The target was a response regulatory domain-containing protein from unclassified Devosia.

Target sequence: MTTLAGKHILVLEDEYLLAMEVVDALEELGAVVVGPAHRIDVALGLLDGSRMDAALLDVNIGGLPSTPVAKRLQDLGIPIVYATGYGVQADVAPGSAIIDKPYTLEQMSAALFTAINGR

Starting nanobody, numbered sequentially along its chain: QVQLVESGGGVVQTGDSLMLSCTVSGHISSISIVGWFRQTPRKQREFVAAITTRRGTTIYGNSVKGRFTVSRDNAKNMVYLRMNSLKPEDTAVYFCAVRLRGYFGPPKEENFAYWGQGTQVTVSS

Backbone model:
Amino acid sequence: MTTLAGKHILVLEDEYLLAMEVVDALEELGAVVVGPAHRIDVALGLLDGSRMDAALLDVNIGGLPSTPVAKRLQDLGIPIVYATGYGVQADVAPGSAIIDKPYTLEQMSAALFTAINGR
Amino acid sequence: QVQLVESGGGVVQTGDSLMLSCTVSGHISSISIVGWFRQTPRKQREFVAAITTRRGTTIYGNSVKGRFTVSRDNAKNMVYLRMNSLKPEDTAVYFCAVRLRGYFGPPKEENFAYWGQGTQVTVSS
């Protein structure tokens, strides 16, 4: 069983239903969710006021790349797991994990665990 | 395994309201989402609305937003679709469906594991 107990995870996802399912799953694993944010500007604001251990970023938010949030996370030394749609190879931060939608709880939790503990 | 039974369909006039019910039974703890889809002849199933089982978060398809409301009664294991201001284009077979916990993706037909048999809604001009 992968644990994220006590880890602060930013979630950036514009699909509201999916975002809330992700929040529920992360909280069940013991994580503290930062956000969820549905827009890039909201996510950026959360980074100004919060410490976090990792981020789960959709590659696109409302048709816009999540790159500004990813850049800021890299500057802060926060590891990123990207969630992406079918076969999309987008500009992602070097060394970041990528999981494909639809993904499983095991895929998400393992990617976040590895990102947090492999740095 | 989960069983779903829809009820409440019928023939109504344009502008009328109708409430559909979905009775959910079986391994209910495994369900993350109860959704409503509809299908007209010669078209693929269209997402209508969904509600999460834990938080009660709702989402609606664009064609029904503002007119339809999904809600739930956890004590009775029922999910409802209240359809207001019905139009002839709402005529379809309506299905309730469930998505199991542990999968994360858009509310597409292929991501729902169990389906009811459907209930017909017909909206006359």

All structures were computed models of binder and target together, so the binding outcomes were predictions, not measurements.

## Round 1: Gly102 and Phe104

G102Q + F104Y altered two binder residues in CDR3. Gly102 formed a backbone hydrogen bond with target Leu105. Phe104 lay against target Leu18, Glu21, Val22, Ala25, Tyr103, Thr104 and Leu105, and its backbone hydrogen-bonded to that of Tyr103.

The predicted binding outlook was negative, and the starting design remained the incumbent. The variant could not be placed reliably on the target, and neither change could be blamed individually.

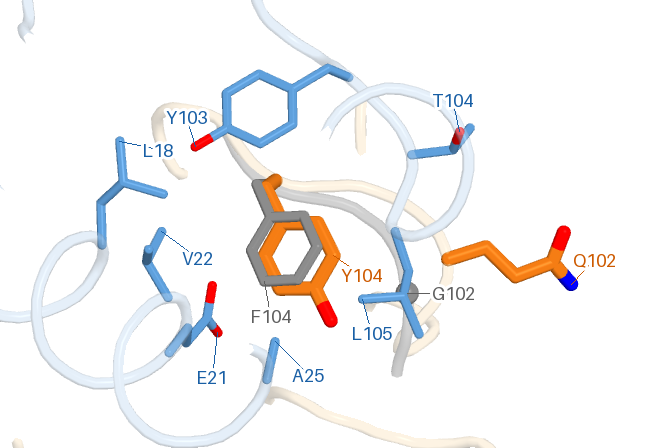
G102Q + F104Y is shown near target Leu18, Val22 and Leu105, with old side chains gray, new ones orange and target residues blue. These views use one predicted model apiece and draw its polar contacts as dashes; the discussion ignores those that don't recur across predictions.

## Round 2: Thr57

T57I replaced a CDR2 threonine that touched target Tyr16 and Met20.

With this change, predicted affinity rose, and the variant became the incumbent. Ile57 kept both contacts and added target Leu17, probably because a larger, wholly nonpolar side chain suited this hydrophobic stretch of helix. The gain came even though binder Arg55 and Arg99 lost salt bridges to target Glu27 and Glu21, respectively, and binder Ile33 lost contact with Glu21.

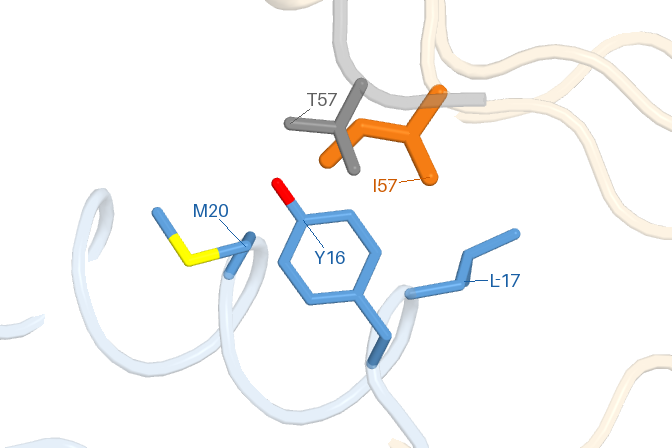
T57I is shown beside target Tyr16, Leu17 and Met20.

## Round 3: Ile33

I33S put serine in place of a CDR1 isoleucine that only grazed target Leu17.

Judged against the incumbent, the variant's modelled hold was looser, and it was discarded. Binder Ser33 and Ser32 gained hydrogen bonds to target Glu21, and both lost salt bridges returned, but binder Thr52 and Ile57 no longer rested on Leu17. Nonpolar packing there apparently mattered more than the added polar bonds.

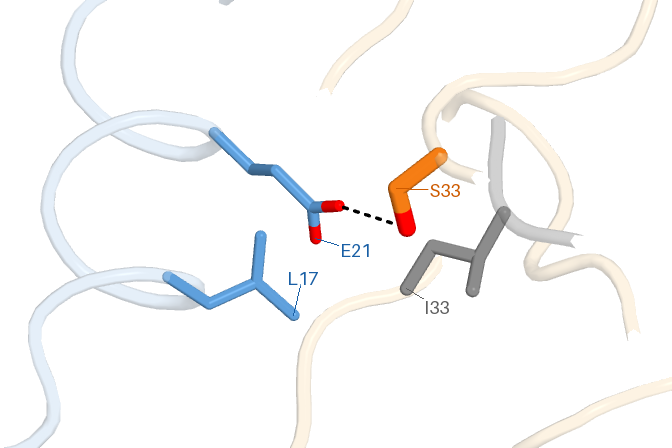
I33S is shown with target Leu17 and Glu21.

## Round 4: Phe104

F104Q exchanged the binder's aromatic ring, seated among target Leu18, Val22, Ala25 and Leu105, for an amide.

The computed outlook for binding was strongly negative, so the incumbent stood. No dependable bound arrangement emerged. Glutamine probably could not replace the ring's broad packing, and burying a polar amide in mostly nonpolar surroundings is costly.

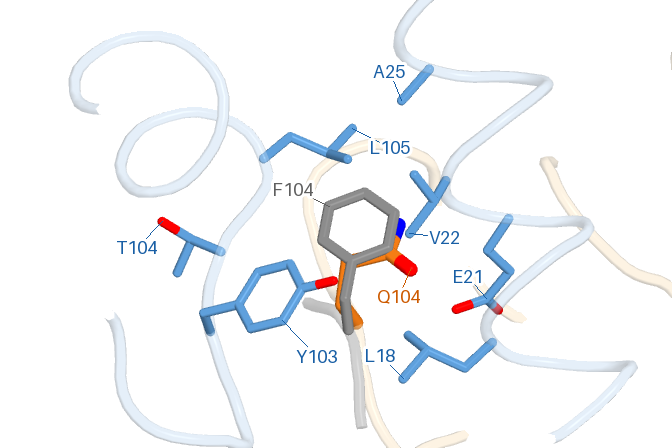
F104Q is shown among target Leu18, Val22, Ala25 and Leu105.

## Round 5: Arg54 and Phe104

R54G + F104T shortened two binder side chains. Arg54, in CDR2, touched target Asp24 and formed a salt bridge with Glu28, while Phe104 occupied the site between target Leu18 and Leu105.

Predicted affinity fell sharply, and neither change was kept. The variant's position on the target was uncertain. Losing the ring was a plausible cause, given round 4, but removing the charge may also have contributed.

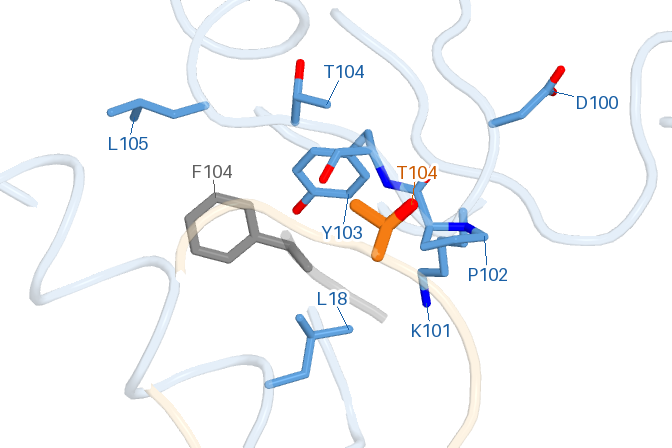
F104T is shown near target Leu18, Tyr103 and Leu105, with the variant laid onto the earlier design's pose.

## Round 6: Asn111

N111S changed a CDR3 asparagine that rested against Pro102 in a target loop.

The variant's predicted grip was weaker than the incumbent's, so Asn111 stayed. Ser111 made no lasting contact with the target, and binder Tyr103 lost its packing against target Thr104. Serine was probably too short to reach the proline.

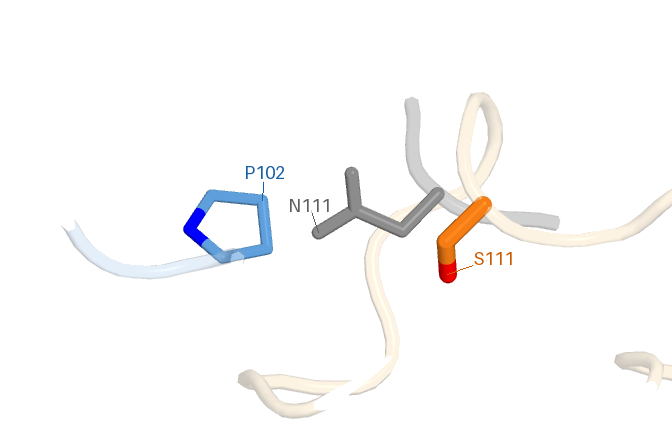
N111S is shown beside target Pro102.

## Round 7: Gly102 and Phe104

G102R + F104P replaced the two binder residues whose backbones hydrogen-bonded to target Leu105 and Tyr103, respectively.

The modelled binding outlook was much poorer, and the incumbent was retained. No trustworthy complex was obtained. Proline lacks both an aromatic ring and a backbone amide hydrogen, and arginine might have crowded the glycine's position, but these possible effects were not separated.

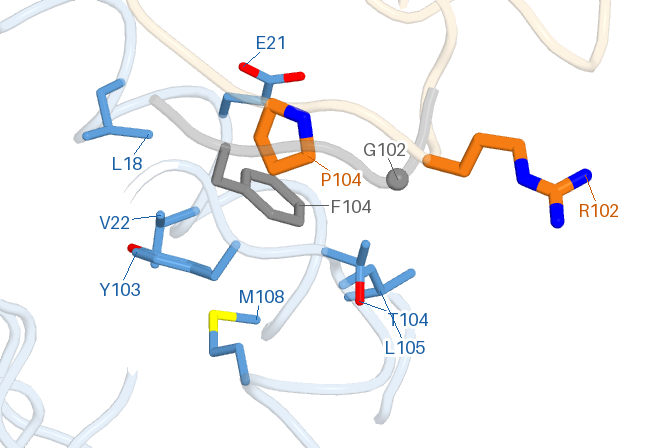
G102R + F104P is shown with target Leu18, Tyr103, Leu105 and Met108.

## Round 8: Ile59 and Lys108

I59L + K108I altered binder Ile59, which touched target Leu17 from CDR2, and binder Lys108, a CDR3 residue with no consistent target contact.

With this pair, computed affinity rose, and both changes entered the incumbent. Leu59 lay against target Glu15 instead of Leu17, while Ile108 still had no regular partner on the target. These contacts did not explain the gain or reveal which change produced it.

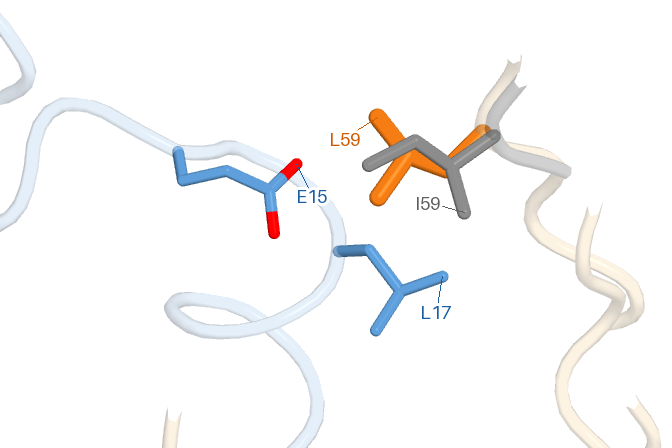
I59L is shown with target Glu15 and Leu17.

## Round 9: Phe104

F104L substituted an aliphatic side chain for the binder ring that reached from target Leu18 and Val22 to Thr104 and Leu105.

Compared with the incumbent, the variant was predicted to hold less firmly and was set aside. Leu104 kept the backbone hydrogen bond and touched target Glu21, Ala25, Tyr103 and Met108, but lost Leu18, Val22, Thr104 and Leu105. Elsewhere, binder Ile108 reached target Pro102, and binder Ile33 left target Leu17. Hydrophobicity alone seemed insufficient at position 104, where the ring's size and shape probably mattered too.

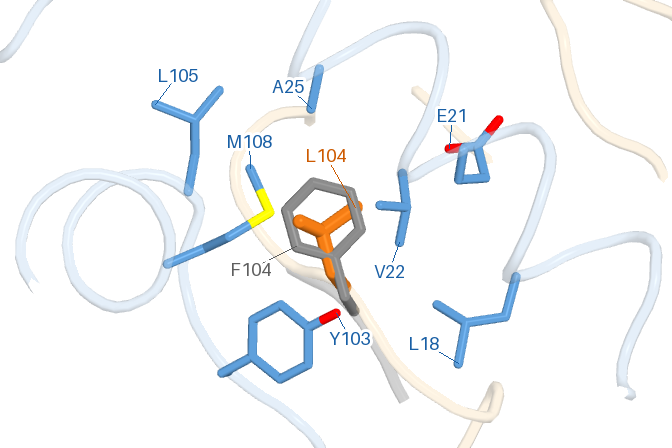
F104L is shown among target Leu18, Val22, Ala25, Tyr103 and Met108.

## Round 10: Asn111

N111L placed leucine where the binder's asparagine met target Pro102.

The predicted outlook for binding was positive, and the change was carried forward. Leu111 touched the same proline. Together with the serine result, this suggested that the position needed enough length to reach the proline ring, and that a nonpolar surface matched it better than an amide.

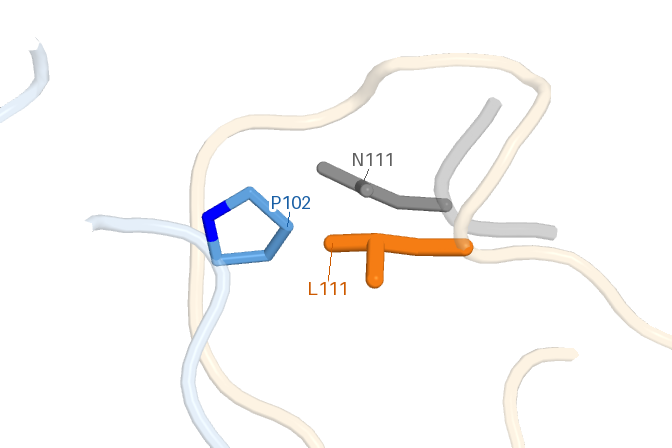
N111L is shown beside target Pro102.

## Round 11: Ser32

S32Y enlarged a CDR1 serine that lightly brushed target Glu21.

With tyrosine there, modelled affinity fell steeply, and the serine was retained. Tyr32 packed against Glu21, and binder Arg99 regained its salt bridge to that residue. However, binder Thr52 and Leu59 lost their contacts with target Glu21 and Glu15, respectively. The bulky ring may have shifted how CDR2 sat on the target.

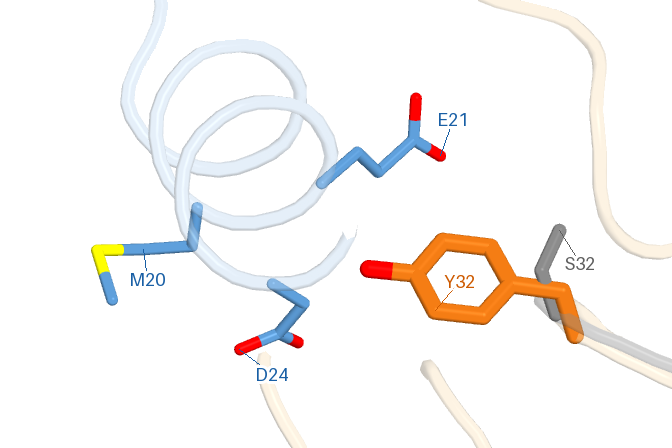
S32Y is shown with target Met20, Glu21 and Asp24.

## Round 12: Gly102 and Gly105

G102E + G105A gave side chains to two CDR3 glycines. Gly102 hydrogen-bonded to the backbone of target Leu105, and Gly105 made marginal contact with target Leu18 and Pro102.

Against the incumbent, the expected hold was far looser, and the pair was dropped. Glu102 lacked the backbone bond and only skimmed target Tyr103, Thor104 and Leu105. Ala105 rested on target Pro102, and binder Arg55 recovered its salt bridge to target Glu27. The loop may have needed glycine's small size or flexibility, although neither change was tested alone.

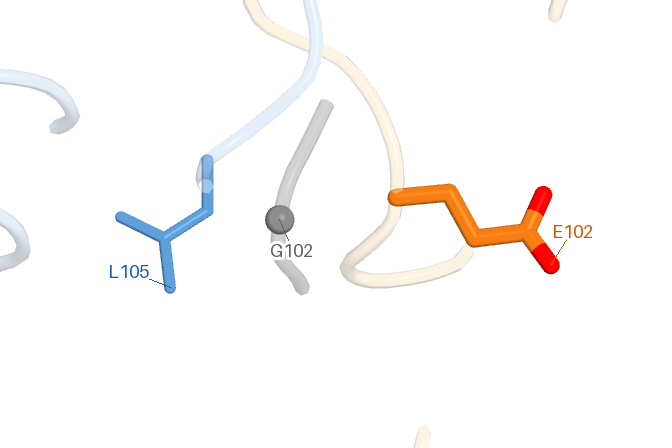
G102E is shown beside target Leu105.

## Round 13: Arg99

R99I replaced a CDR3 arginine that, in the incumbent, only just reached target Leu17.

The computed binding outlook was favorable, and the variant became the incumbent. Ile99 had no persistent target contact, but binder Pro106 now lay against target Lys101. The benefit was perhaps indirect, arising from a change in the shape of CDR3.

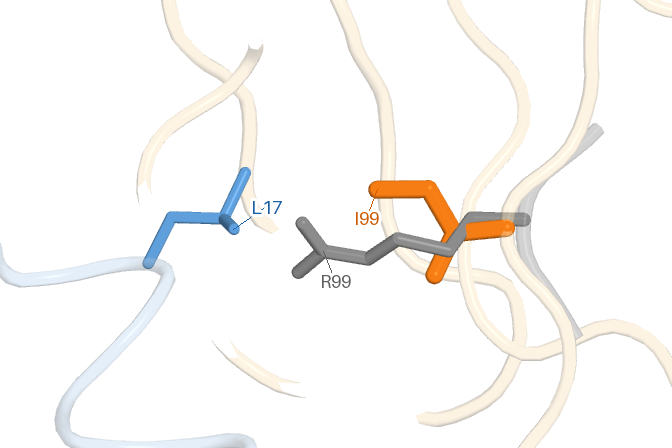
R99I is shown near target Leu17.

## Round 14: Ser32

S32Y was next applied to the binder carrying Ile99, in which Ser32 still made faint contact with target Glu21.

Predicted affinity dropped sharply, and the incumbent stood. Tyr32 again pressed against Glu21, while binder Ile33, Leu59 and Pro106 lost contact with target Leu17, Glu15 and Lys101, respectively. Similar results in two backgrounds supported the inference that tyrosine was too bulky here.

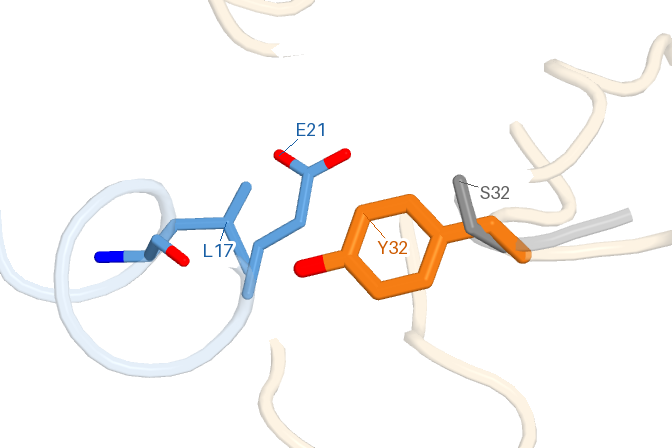
S32Y is shown with target Leu17 and Glu21.

## Round 15: Arg54 and Phe104

R54K + F104P changed the binder arginine that engaged target Asp24 and Glu28, along with the ring seated between target Leu18 and Leu105.

Relative to the incumbent, the predicted hold was much weaker, and both changes were rejected. The modelling gave no reliable placement. Since lysine preserved the positive charge, proline was the likelier cause, though the pairing left this unproven.

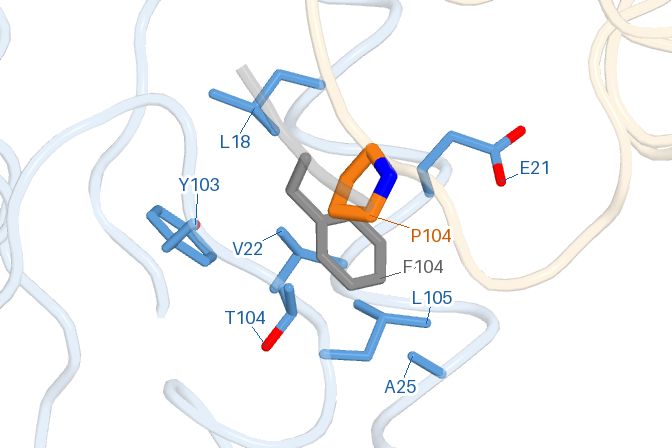
F104P is shown among target Leu18, Val22, Tyr103 and Leu105.

## What the predictions favored

The best design carried T57I + I59L + R99I + K108I + N111L. It was predicted to bind far better than the starting nanobody, and its interface was modelled with confidence.

Final sequence: QVQLVESGGGVVQTGDSLMLSCTVSGHISSISIVGWFRQTPRKQREFVAAITTRRGITLYGNSVKGRFTVSRDNAKNMVYLRMNSLKPEDTAVYFCAVILRGYFGPPIEELFAYWGQGTQVTVSS

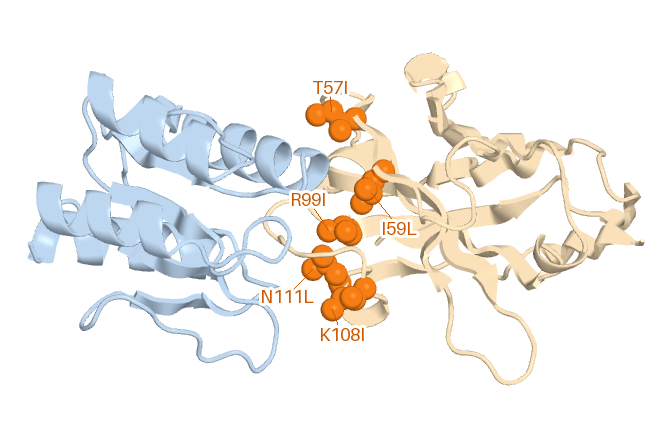
The final complex is shown with the target pale blue, the binder pale orange and the side chains that differ from the start as orange spheres.

The predictions favored a binder anchored by Phe104, with its ring filling the largely hydrophobic site around target Leu18, Val22, Ala25 and Leu105. Backbone hydrogen bonds from binder Phe104 and Gly102 accompanied this anchor. Nonpolar side chains were also preferred at binder positions 33 and 57, where isoleucines covered the helix around target Leu17, and at 111, where leucine met target Pro102. Binder Ile99 was favored over arginine, while Leu59 and Ile108 were supported only as a pair. Binder Arg54 and Arg55 supplied positive charge opposite target Glu28 and Asp24, although their value was never isolated.

On the binder, the predictions argued against replacing Phe104, placing tyrosine at 32, shortening 33 or 111 to serine, and substituting Gly102 and Gly105 together. They also disfavored gaining polar bonds to target Glu21 at the expense of packing along the helix.